User: How does a binder cover greasy side chains while satisfying the charges around them? My site mixes the two, on the HTH-type transcriptional regulator gltC from Eubacteriales.

Target: MHLNQIKSFLTVSKMLNFTNAARQNGVPQSTISRQISDLEQQLGVKLFYRTKRDVRLTEEGRTFIPYAQEILDAARKGSYAVKQLHDGAKGRLSIATVSSSDSFLRECLKEFGQAYPDIIVDITYISGGEVLIDENDDPYDFHFLYTDMLPDSDEFEMLDIHTDQLNFVLPAGWLEKKKINTDTLRREKFILLTEAENPLLYMQIMNFCRTHRFSPVIANQFSDMRSVLLSVSAGLGISILPEILPEGLPLMDLETCPVDDSYSIECAVAWKKSLLNPAASLFLDIIRKLRDNQ

Starting 90-residue minibinder: SRRRRRRRRRRRIRLFLHFFRRAIKRANKKKLVLFLRALKDFAKKSDDGSDEVKDYLDDIISAVKHGDRFDRDFFRRLFQRLVRLIRRRR

Computed backbone of the complex, before any changes:
């Protein structure tokens, strides 16, 4: 049993297409097919049903997926542990992130810190409107950003993390006294994040208002979410924000309710295809593990 | 300052064009309409906004909304025309 067979198995298990899996792994389709057949022969079972039209997992194939992943993880972790013991070197990982990715990124960092405590992690918070990735001078290993901000380049890979629905954010008790409708919203004062801070959110708020045929009275705008939430909690107005708010904020004087299922912000993580930093490969494994468990 | 306002305007236009290009690449009609409308609203607030640019944006928005299928090459050509119109205003 060889690691390249395990890798090919996992790629085909995800894509259910030998031609596409071969393209992804950078090998001929005949190589992927042989690697899968050799693995199946060694296990004494079929992992896939194959016809000219269709590729599907067998029950044995589905059963093998989590173990195949553990084999690859163990090989990567072992290689890192030996290098750390031999060289005594500590790695460094650099991450750029938008605040709406905090919950997922926190979980990744928790698991990463437990597995690789000697790697230093640098985290830089960025606004959604200020990130234009310079491919020639990119200091970050990973970019956690809005999907629509991803660079238009073949040098980057990406993985969608989550879709964040939009909520009204209201002072506590607002829904006992008022209802969400056009007449009420037209009379409300809106406290918003600036367009520069989150242009996607701003565009969607304006589209919501246009669709519902009113112009919002914008009483104030802030470049930080804490100021928006403080102002709303103090009764100075209402807002529209993503459902997932930064952790650690005291939200006791607020109410939320959904805007509409059609209004959302999509978040992703992006990285260069050529991961030169060994610590980045380790972090990527954790990103993929936690993303798959969602 | 007038120079600071011009720099901020150019940055925002570049960002909108980036969003537009990505929406075309991903064949996402809903996002395409969203970004086009945002660009039109930005052009209205700018004293430099051209009626020609605004009218062309309305034509693109209509084409995106009422087309039966997403034609990536068609919208790429429309995008290229939009970029040329915006650059003539410089």
């Amino acid at each position: 049993m060889h690691l390249n067979q395990i890798k090919s198995f996992l790629t085909v298990s995800k894509m259910l297409n030998f031609t596409n899996a071969a393209r992804q792994n950078g090998v001929p389709q005949s190589t992927i097919s042989r690697q899968i057949s050799d693995l199946e022969q060694q296990l004494g079972v079929k992992l896939f049903y194959r016809t000219k039209r269709d590729v599907r997992l067998t029950e044995e194939g589905r059963t093998f997926i989590p173990y195949a992943q553990e084999i690859l993880d163990a090989a990567r972790k072992g290689s890192y542990a030996v290098k750390q013991l031999h060289d005594g070197a500590k790695g460094r990982l650099s991450i750029a992130t938008v605040s709406s990715s905090d919950s997922f990124l926190r979980e990744c960092l928790k698991e990463f810190g437990q597995a690789y405590p000697d790697i230093i992690v640098d985290i830089t918070y960025i606004s959604g409107g200020e990130v234009l990735i310079d491919e020639n001078d990119d200091p970050y290993d990973f970019h956690f950003l809005y999907t629509d901000m991803l660079p238009d380049s073949d040098e980057f890979e990406m993985l969608d993390i989550h879709t964040d629905q939009l909520n009204f954010v209201l002072p506590a008790g607002w829904l006992e006294k008022k209802k969400i409708n056009t007449d009420t919203l037209r009379r409300e004062k809106f406290i918003l994040l600036t367009e520069a801070e989150n242009p996607l959110l701003y565009m969607q708020i304006m589209n919501f208002c246009r669709t519902h045929r009113f112009s919002p009275v914008i009483a104030n705008q802030f470049s930080d979410m804490r100021s928006v939430l403080l102002s709303v909690s103090a009764g100075l107005g209402i807002s529209i924000l993503p459902e997932i708010l930064p952790e650690g904020l005291p939200l006791m004087d607020l109410e939320t309710c959904p805007v509409d299922d059609s209004y959302s912000i999509e978040c992703a993580v992006a990285w260069k295809k050529s991961l030169l930093n060994p610590a980045a490969s380790l972090f990527l494994d954790i990103i993929r593990k936690l993303r798959d468990n969602q | 300052s007038r120079r600071r306002r011009r720099r901020r305007r150019r940055r925002r236009i570049r960002l909108f064009l980036h969003f537009f290009r990505r929406a075309i690449k991903r064949a996402n009609k809903k996002k395409l309409v969203l970004f086009l409308r945002a660009l039109k609203d930005f052009a209205k607030k700018s004293d430099d906004g051209s009626d020609e640019v605004k009218d062309y944006l309305d034509d693109i928005i209509s084409a995106v909304k009422h087309g039966d299928r997403f034609d990536r090459d068609f919208f790429r050509r429309l995008f290229q025309r939009l970029v040329r119109l915006i650059r003539r205003r410089r």

Expert: It needs to bury nonpolar surface without stranding charged groups away from water or a partner. Here its first two helices lie across a patch rich in methionine and leucine, with a mostly acidic rim. All structures and binding effects below are computed, not measured, and may be mistaken.

User: Summarise the binding consequence of the F16H mutant.

Expert: Predicted binding is unaltered. Phe16, in the binder's first helix, rests against target Met203, and histidine does too, suggesting that either flat ring can cover it. Binder His18 also gains a hydrogen bond to the backbone of target Asp148. The starting design remains the current lead.

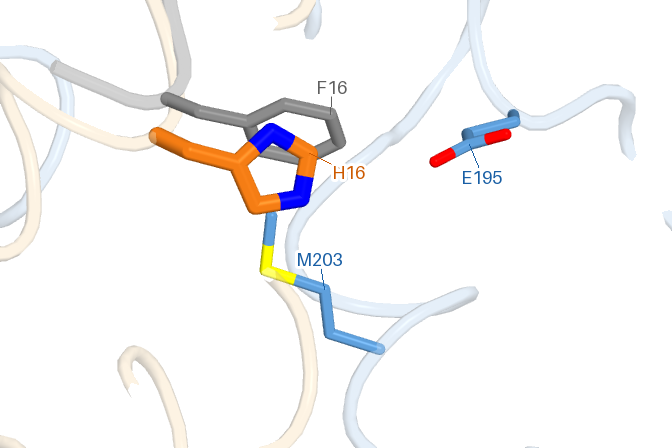
F16H beside target Glu195 and Met203, with the old side chain gray, the new one orange and target residues blue. Here and below, any dashes link polar atoms that lie close in one sampled model; the description keeps to bonds found in a majority of the models.

User: Does R22F hurt binding?

Expert: Yes, it is predicted to hurt. Arg22, in the binder's first helix, hydrogen-bonds to the backbone of target Thr147 and Leu150 and lies against Asp148 and Leu150. A phenylalanine side chain cannot make those bonds, a plausible cause, though the mutant cannot be placed reliably. Arg22 stays.

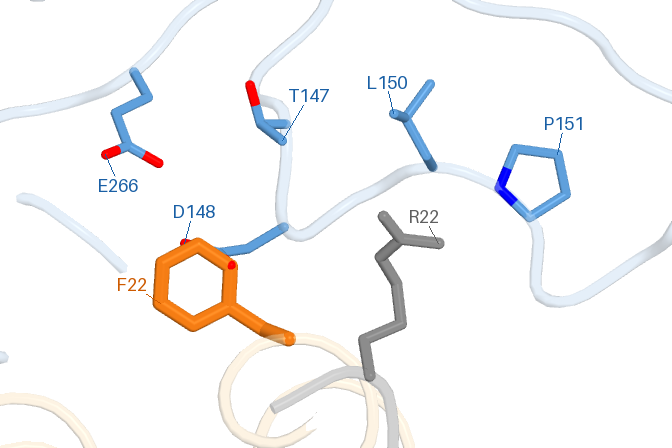
R22F overlaid on the earlier design's pose, near target Thr147, Asp148 and Leu150.

User: Which direction does affinity move with F35Y?

Expert: Computed affinity stays put. Either ring at this position in the binder's second helix touches target Asp148, Leu200 and Met203. Tyrosine adds a hydrogen bond to Asp148, binder His18 bonds to that residue's backbone, and binder Arg12 settles against target Glu195. The new bonds may only repay the cost of displacing water. The swap is dropped.

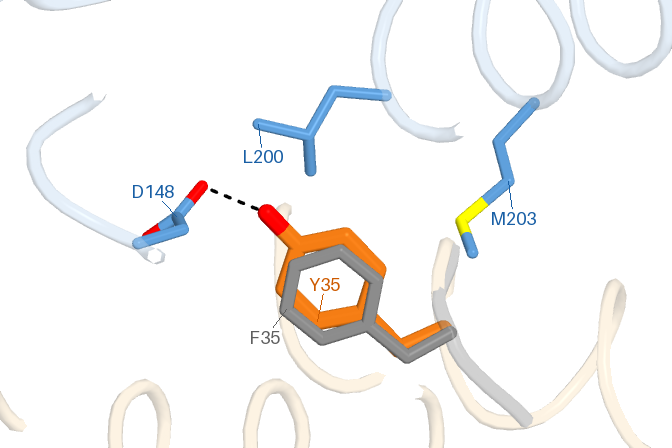
F35Y with target Asp148, Leu200 and Met203.

User: Following K31P, how does the binder compare with the current lead?

Expert: It is predicted to bind worse. Lys31, in the binder's second helix, forms salt bridges with target Asp148 and Glu266. No dependable pose emerges for the mutant, but proline removes the charge and may also distort the helix. Lys31 is kept.

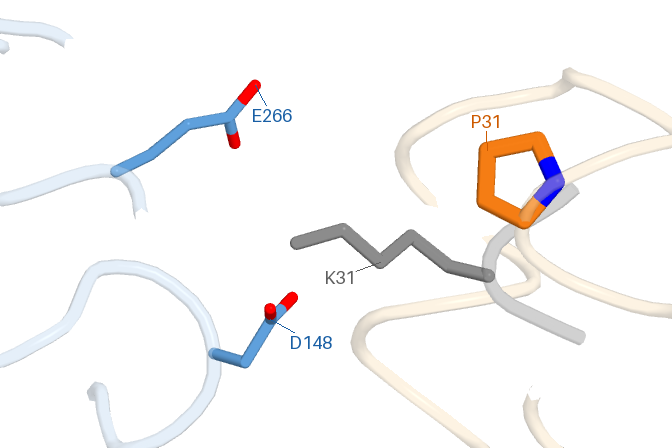
K31P superimposed on the earlier design's pose, with target Asp148 and Glu266.

User: Does binding survive R26E intact?

Expert: No, modelled binding weakens. Arg26, in the binder's first helix, only grazes target Thr147, Met158 and Asp160, and the mutant's placement is uncertain, so contacts explain little. A negative charge may be unwelcome near this acidic surface. The current lead stands.

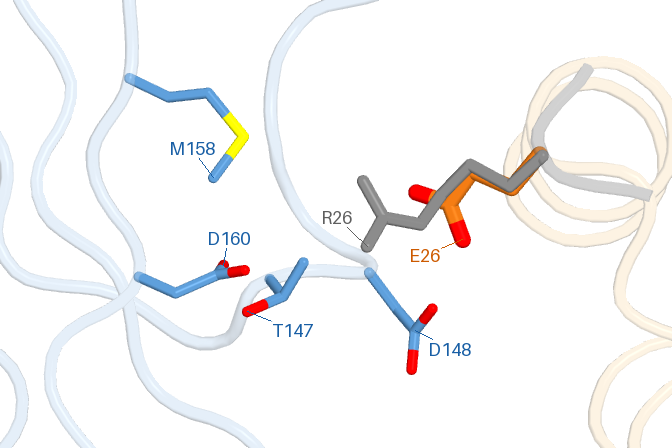
R26E laid onto the earlier design's pose, near target Thr147, Asp148, Met158 and Asp160.

User: Is R37Y likely to strengthen binding?

Expert: Yes, that is the prediction. Arg37, in the binder's second helix, presses against target Arg210, bringing two positive charges together. Tyrosine keeps the contact with a neutral ring, probably relieving the repulsion. This mutant becomes the current lead.

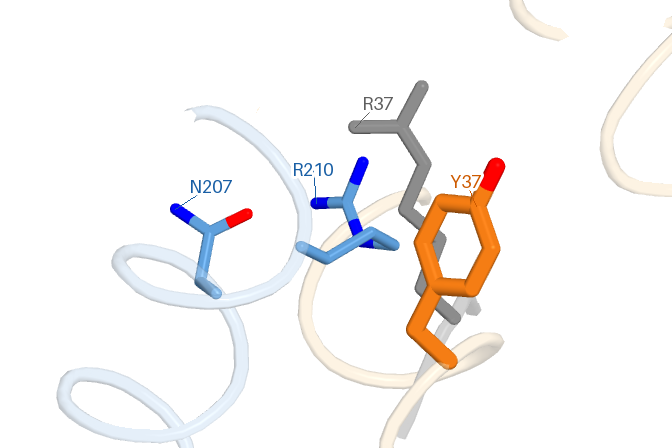
R37Y beside target Asn207 and Arg210.

User: Sum up what K45R does to binding.

Expert: It enhances predicted binding. Both lysine and arginine reach from the binder's second helix to form a salt bridge with target Glu195. Arginine's broad guanidinium group may meet the carboxylate with better geometry. Binder Leu15 also picks up contact with target Met149. The swap carries forward.

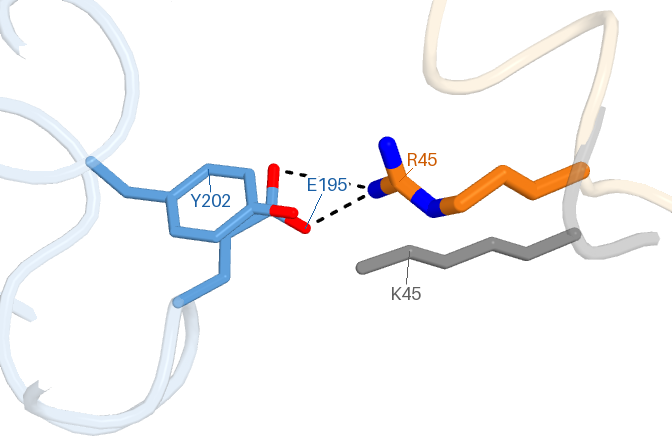
K45R with target Glu195 and Tyr202.

User: Does R12M+D48F+F79Y hurt binding?

Expert: No, it is expected to help. In the binder's first helix, Met12 still lies against target Glu195 but gives up arginine's salt bridge. Binder positions 48, in a loop, and 79, in the fourth helix, make no lasting target contact before or after. The contacts do not explain the gain, and no single swap can take the credit. All three join the current lead.

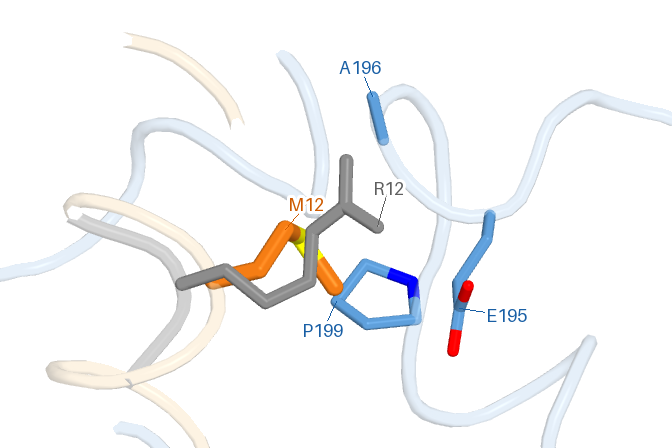
R12M near target Glu195, Ala196 and Pro199.

User: Which way does affinity go with A38S?

Expert: Essentially nowhere, by prediction. Ala38, in the binder's second helix, touches target Met203, as does serine. Both are small, and the added hydroxyl seems to offer the methionine little. Alanine stays.

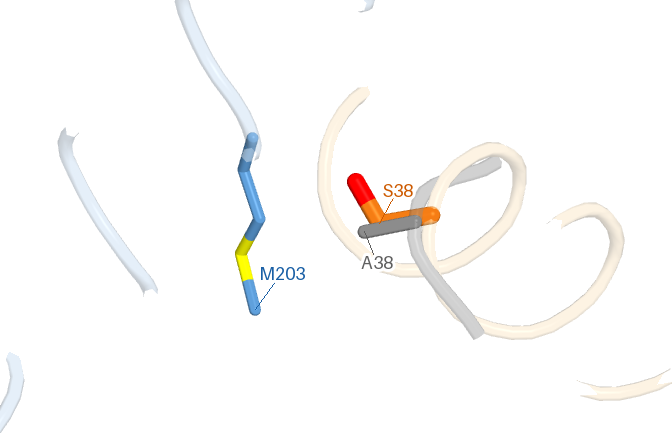
A38S against target Met203.

User: After R45Y, how does the mutant compare with the current lead?

Expert: Its computed binding is worse. Binder Arg45 loses its salt bridge to target Glu195, and tyrosine finds no stable contact, although binder Arg22 gains a hydrogen bond to the backbone of target Leu150. Since lysine also makes the bridge, positive charge appears to matter here. Arg45 remains.

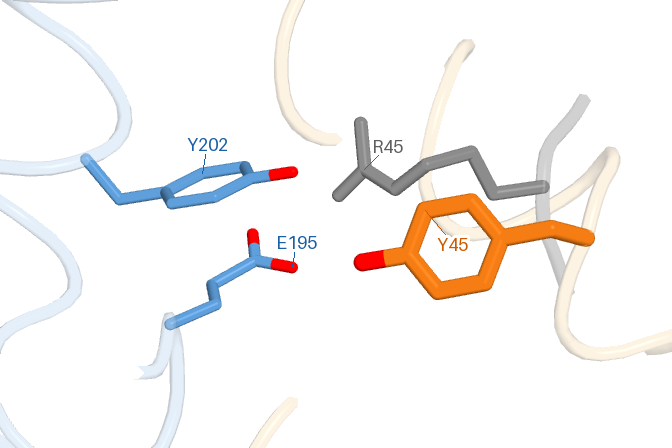
R45Y with target Glu195 and Tyr202.

User: Does binding come through R8Y intact?

Expert: Yes, and it is predicted to improve. Arg8, in the binder's first helix, has no consistent partner on the target. Tyrosine hydrogen-bonds to target Glu195 and the backbone of Ala196, and rests on Ala196, probably anchoring this end of the helix. Binder Arg11 also gains a hydrogen bond to the backbone of target Gly129. Tyr8 is adopted.

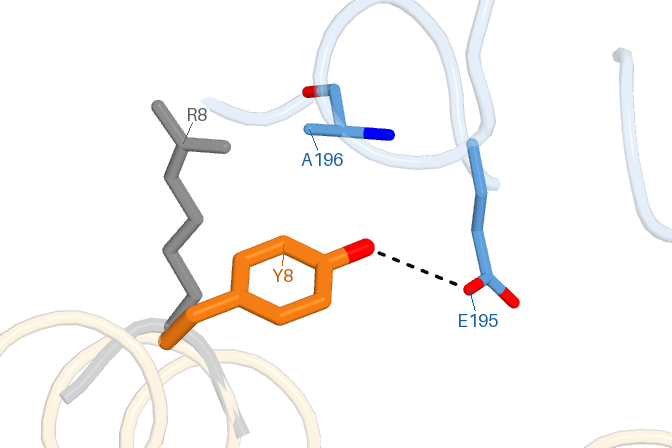
R8Y beside target Glu195 and Ala196.

User: Is F19L+F20I likely to strengthen binding?

Expert: Yes, stronger binding is expected. Both swaps sit in the binder's first helix. Leu19 keeps phenylalanine's contacts with target Asp148, Leu200 and Met203 but loses Met149, while neither residue at position 20 steadily touches the target. Binder Arg11 gains a salt bridge to target Glu130, and binder Tyr8 loses its bond to the backbone of target Ala196. The smaller side chains may let the helix settle differently, but their effects cannot be separated. Both carry forward.

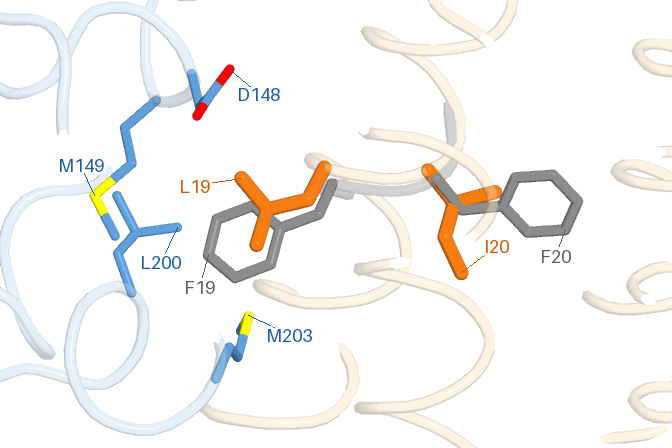
F19L+F20I with target Asp148, Met149, Leu200 and Met203.

User: Summarise the effect of R7E+A38S on binding.

Expert: Modelled binding is about the same. Position 7, in the binder's first helix, holds no persistent target contact with either charge, and binder Ser38 again touches target Met203 as alanine does. Neither swap is kept.

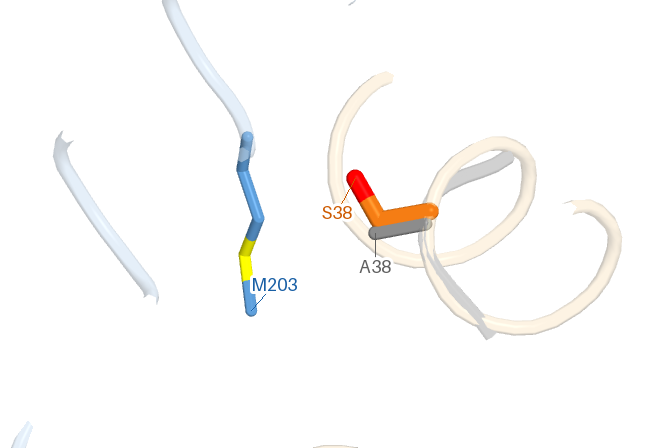
The A38S swap of R7E+A38S, beside target Met203.

User: Does R22K hurt binding?

Expert: No, predicted binding is essentially unchanged. In the current lead, Arg22 hydrogen-bonds to the backbone of target Thr147 and leans on Asp148 and Leu150. Lysine loses that packing but bonds to the backbones of both Thr147 and Leu150. Binder Lys25 gains a salt bridge with target Asp152, while binder Phe35 loses touch with target Leu200. Together with R22F, this suggests the position needs a positively charged hydrogen-bond donor. Arg22 stays.

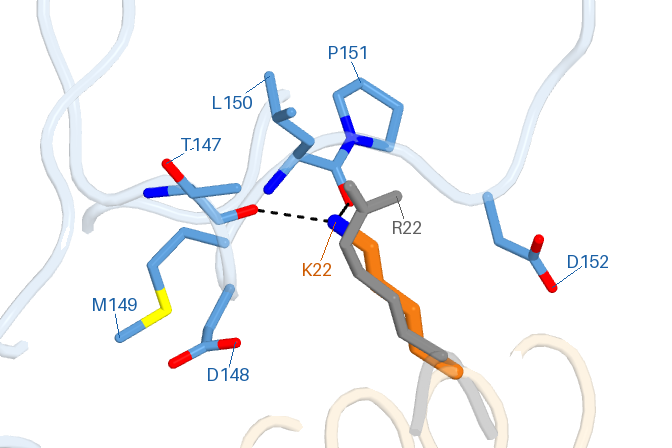
R22K among target Thr147, Asp148, Leu150 and Asp152.

User: Which design comes out best overall?

Expert: The one carrying R8Y+R12M+F19L+F20I+R37Y+K45R+D48F+F79Y. It is predicted to bind far better than the start, with a confidently modelled interface.

Final sequence: SRRRRRRYRRRMIRLFLHLIRRAIKRANKKKLVLFLYALKDFAKRSDFGSDEVKDYLDDIISAVKHGDRFDRDFFRRLYQRLVRLIRRRR

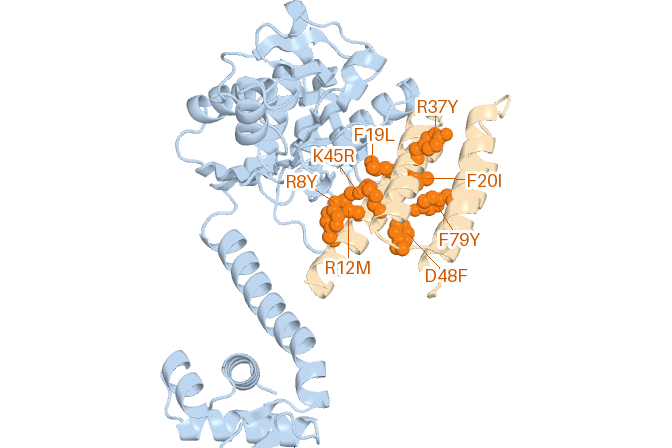
The whole final complex, with the target pale blue, the binder pale orange and side chains that differ from the start as orange spheres.

User: What does this target want from a binder?

Expert: The predictions favor a nonpolar center with matched partners around it. Binder Leu15 covers target Leu132, Met149 and Pro199, while binder Phe16, Leu19, Leu34, Phe35 and Ala38 surround target Met203. Added polarity at binder positions 16, 35 or 38 is tolerated but brings no clear gain.

At the rim, they favor arginine or lysine at binder position 22 for the target's backbone, Lys31 for target Asp148 and Glu266, and arginine over lysine at 45 for target Glu195. Tyrosine suits binder position 8, where it hydrogen-bonds to that same glutamate, and position 37, where it meets target Arg210.

They argue against aromatic replacements at binder positions 22 and 45, proline at 31, glutamate at 26, and a positive charge facing target Arg210.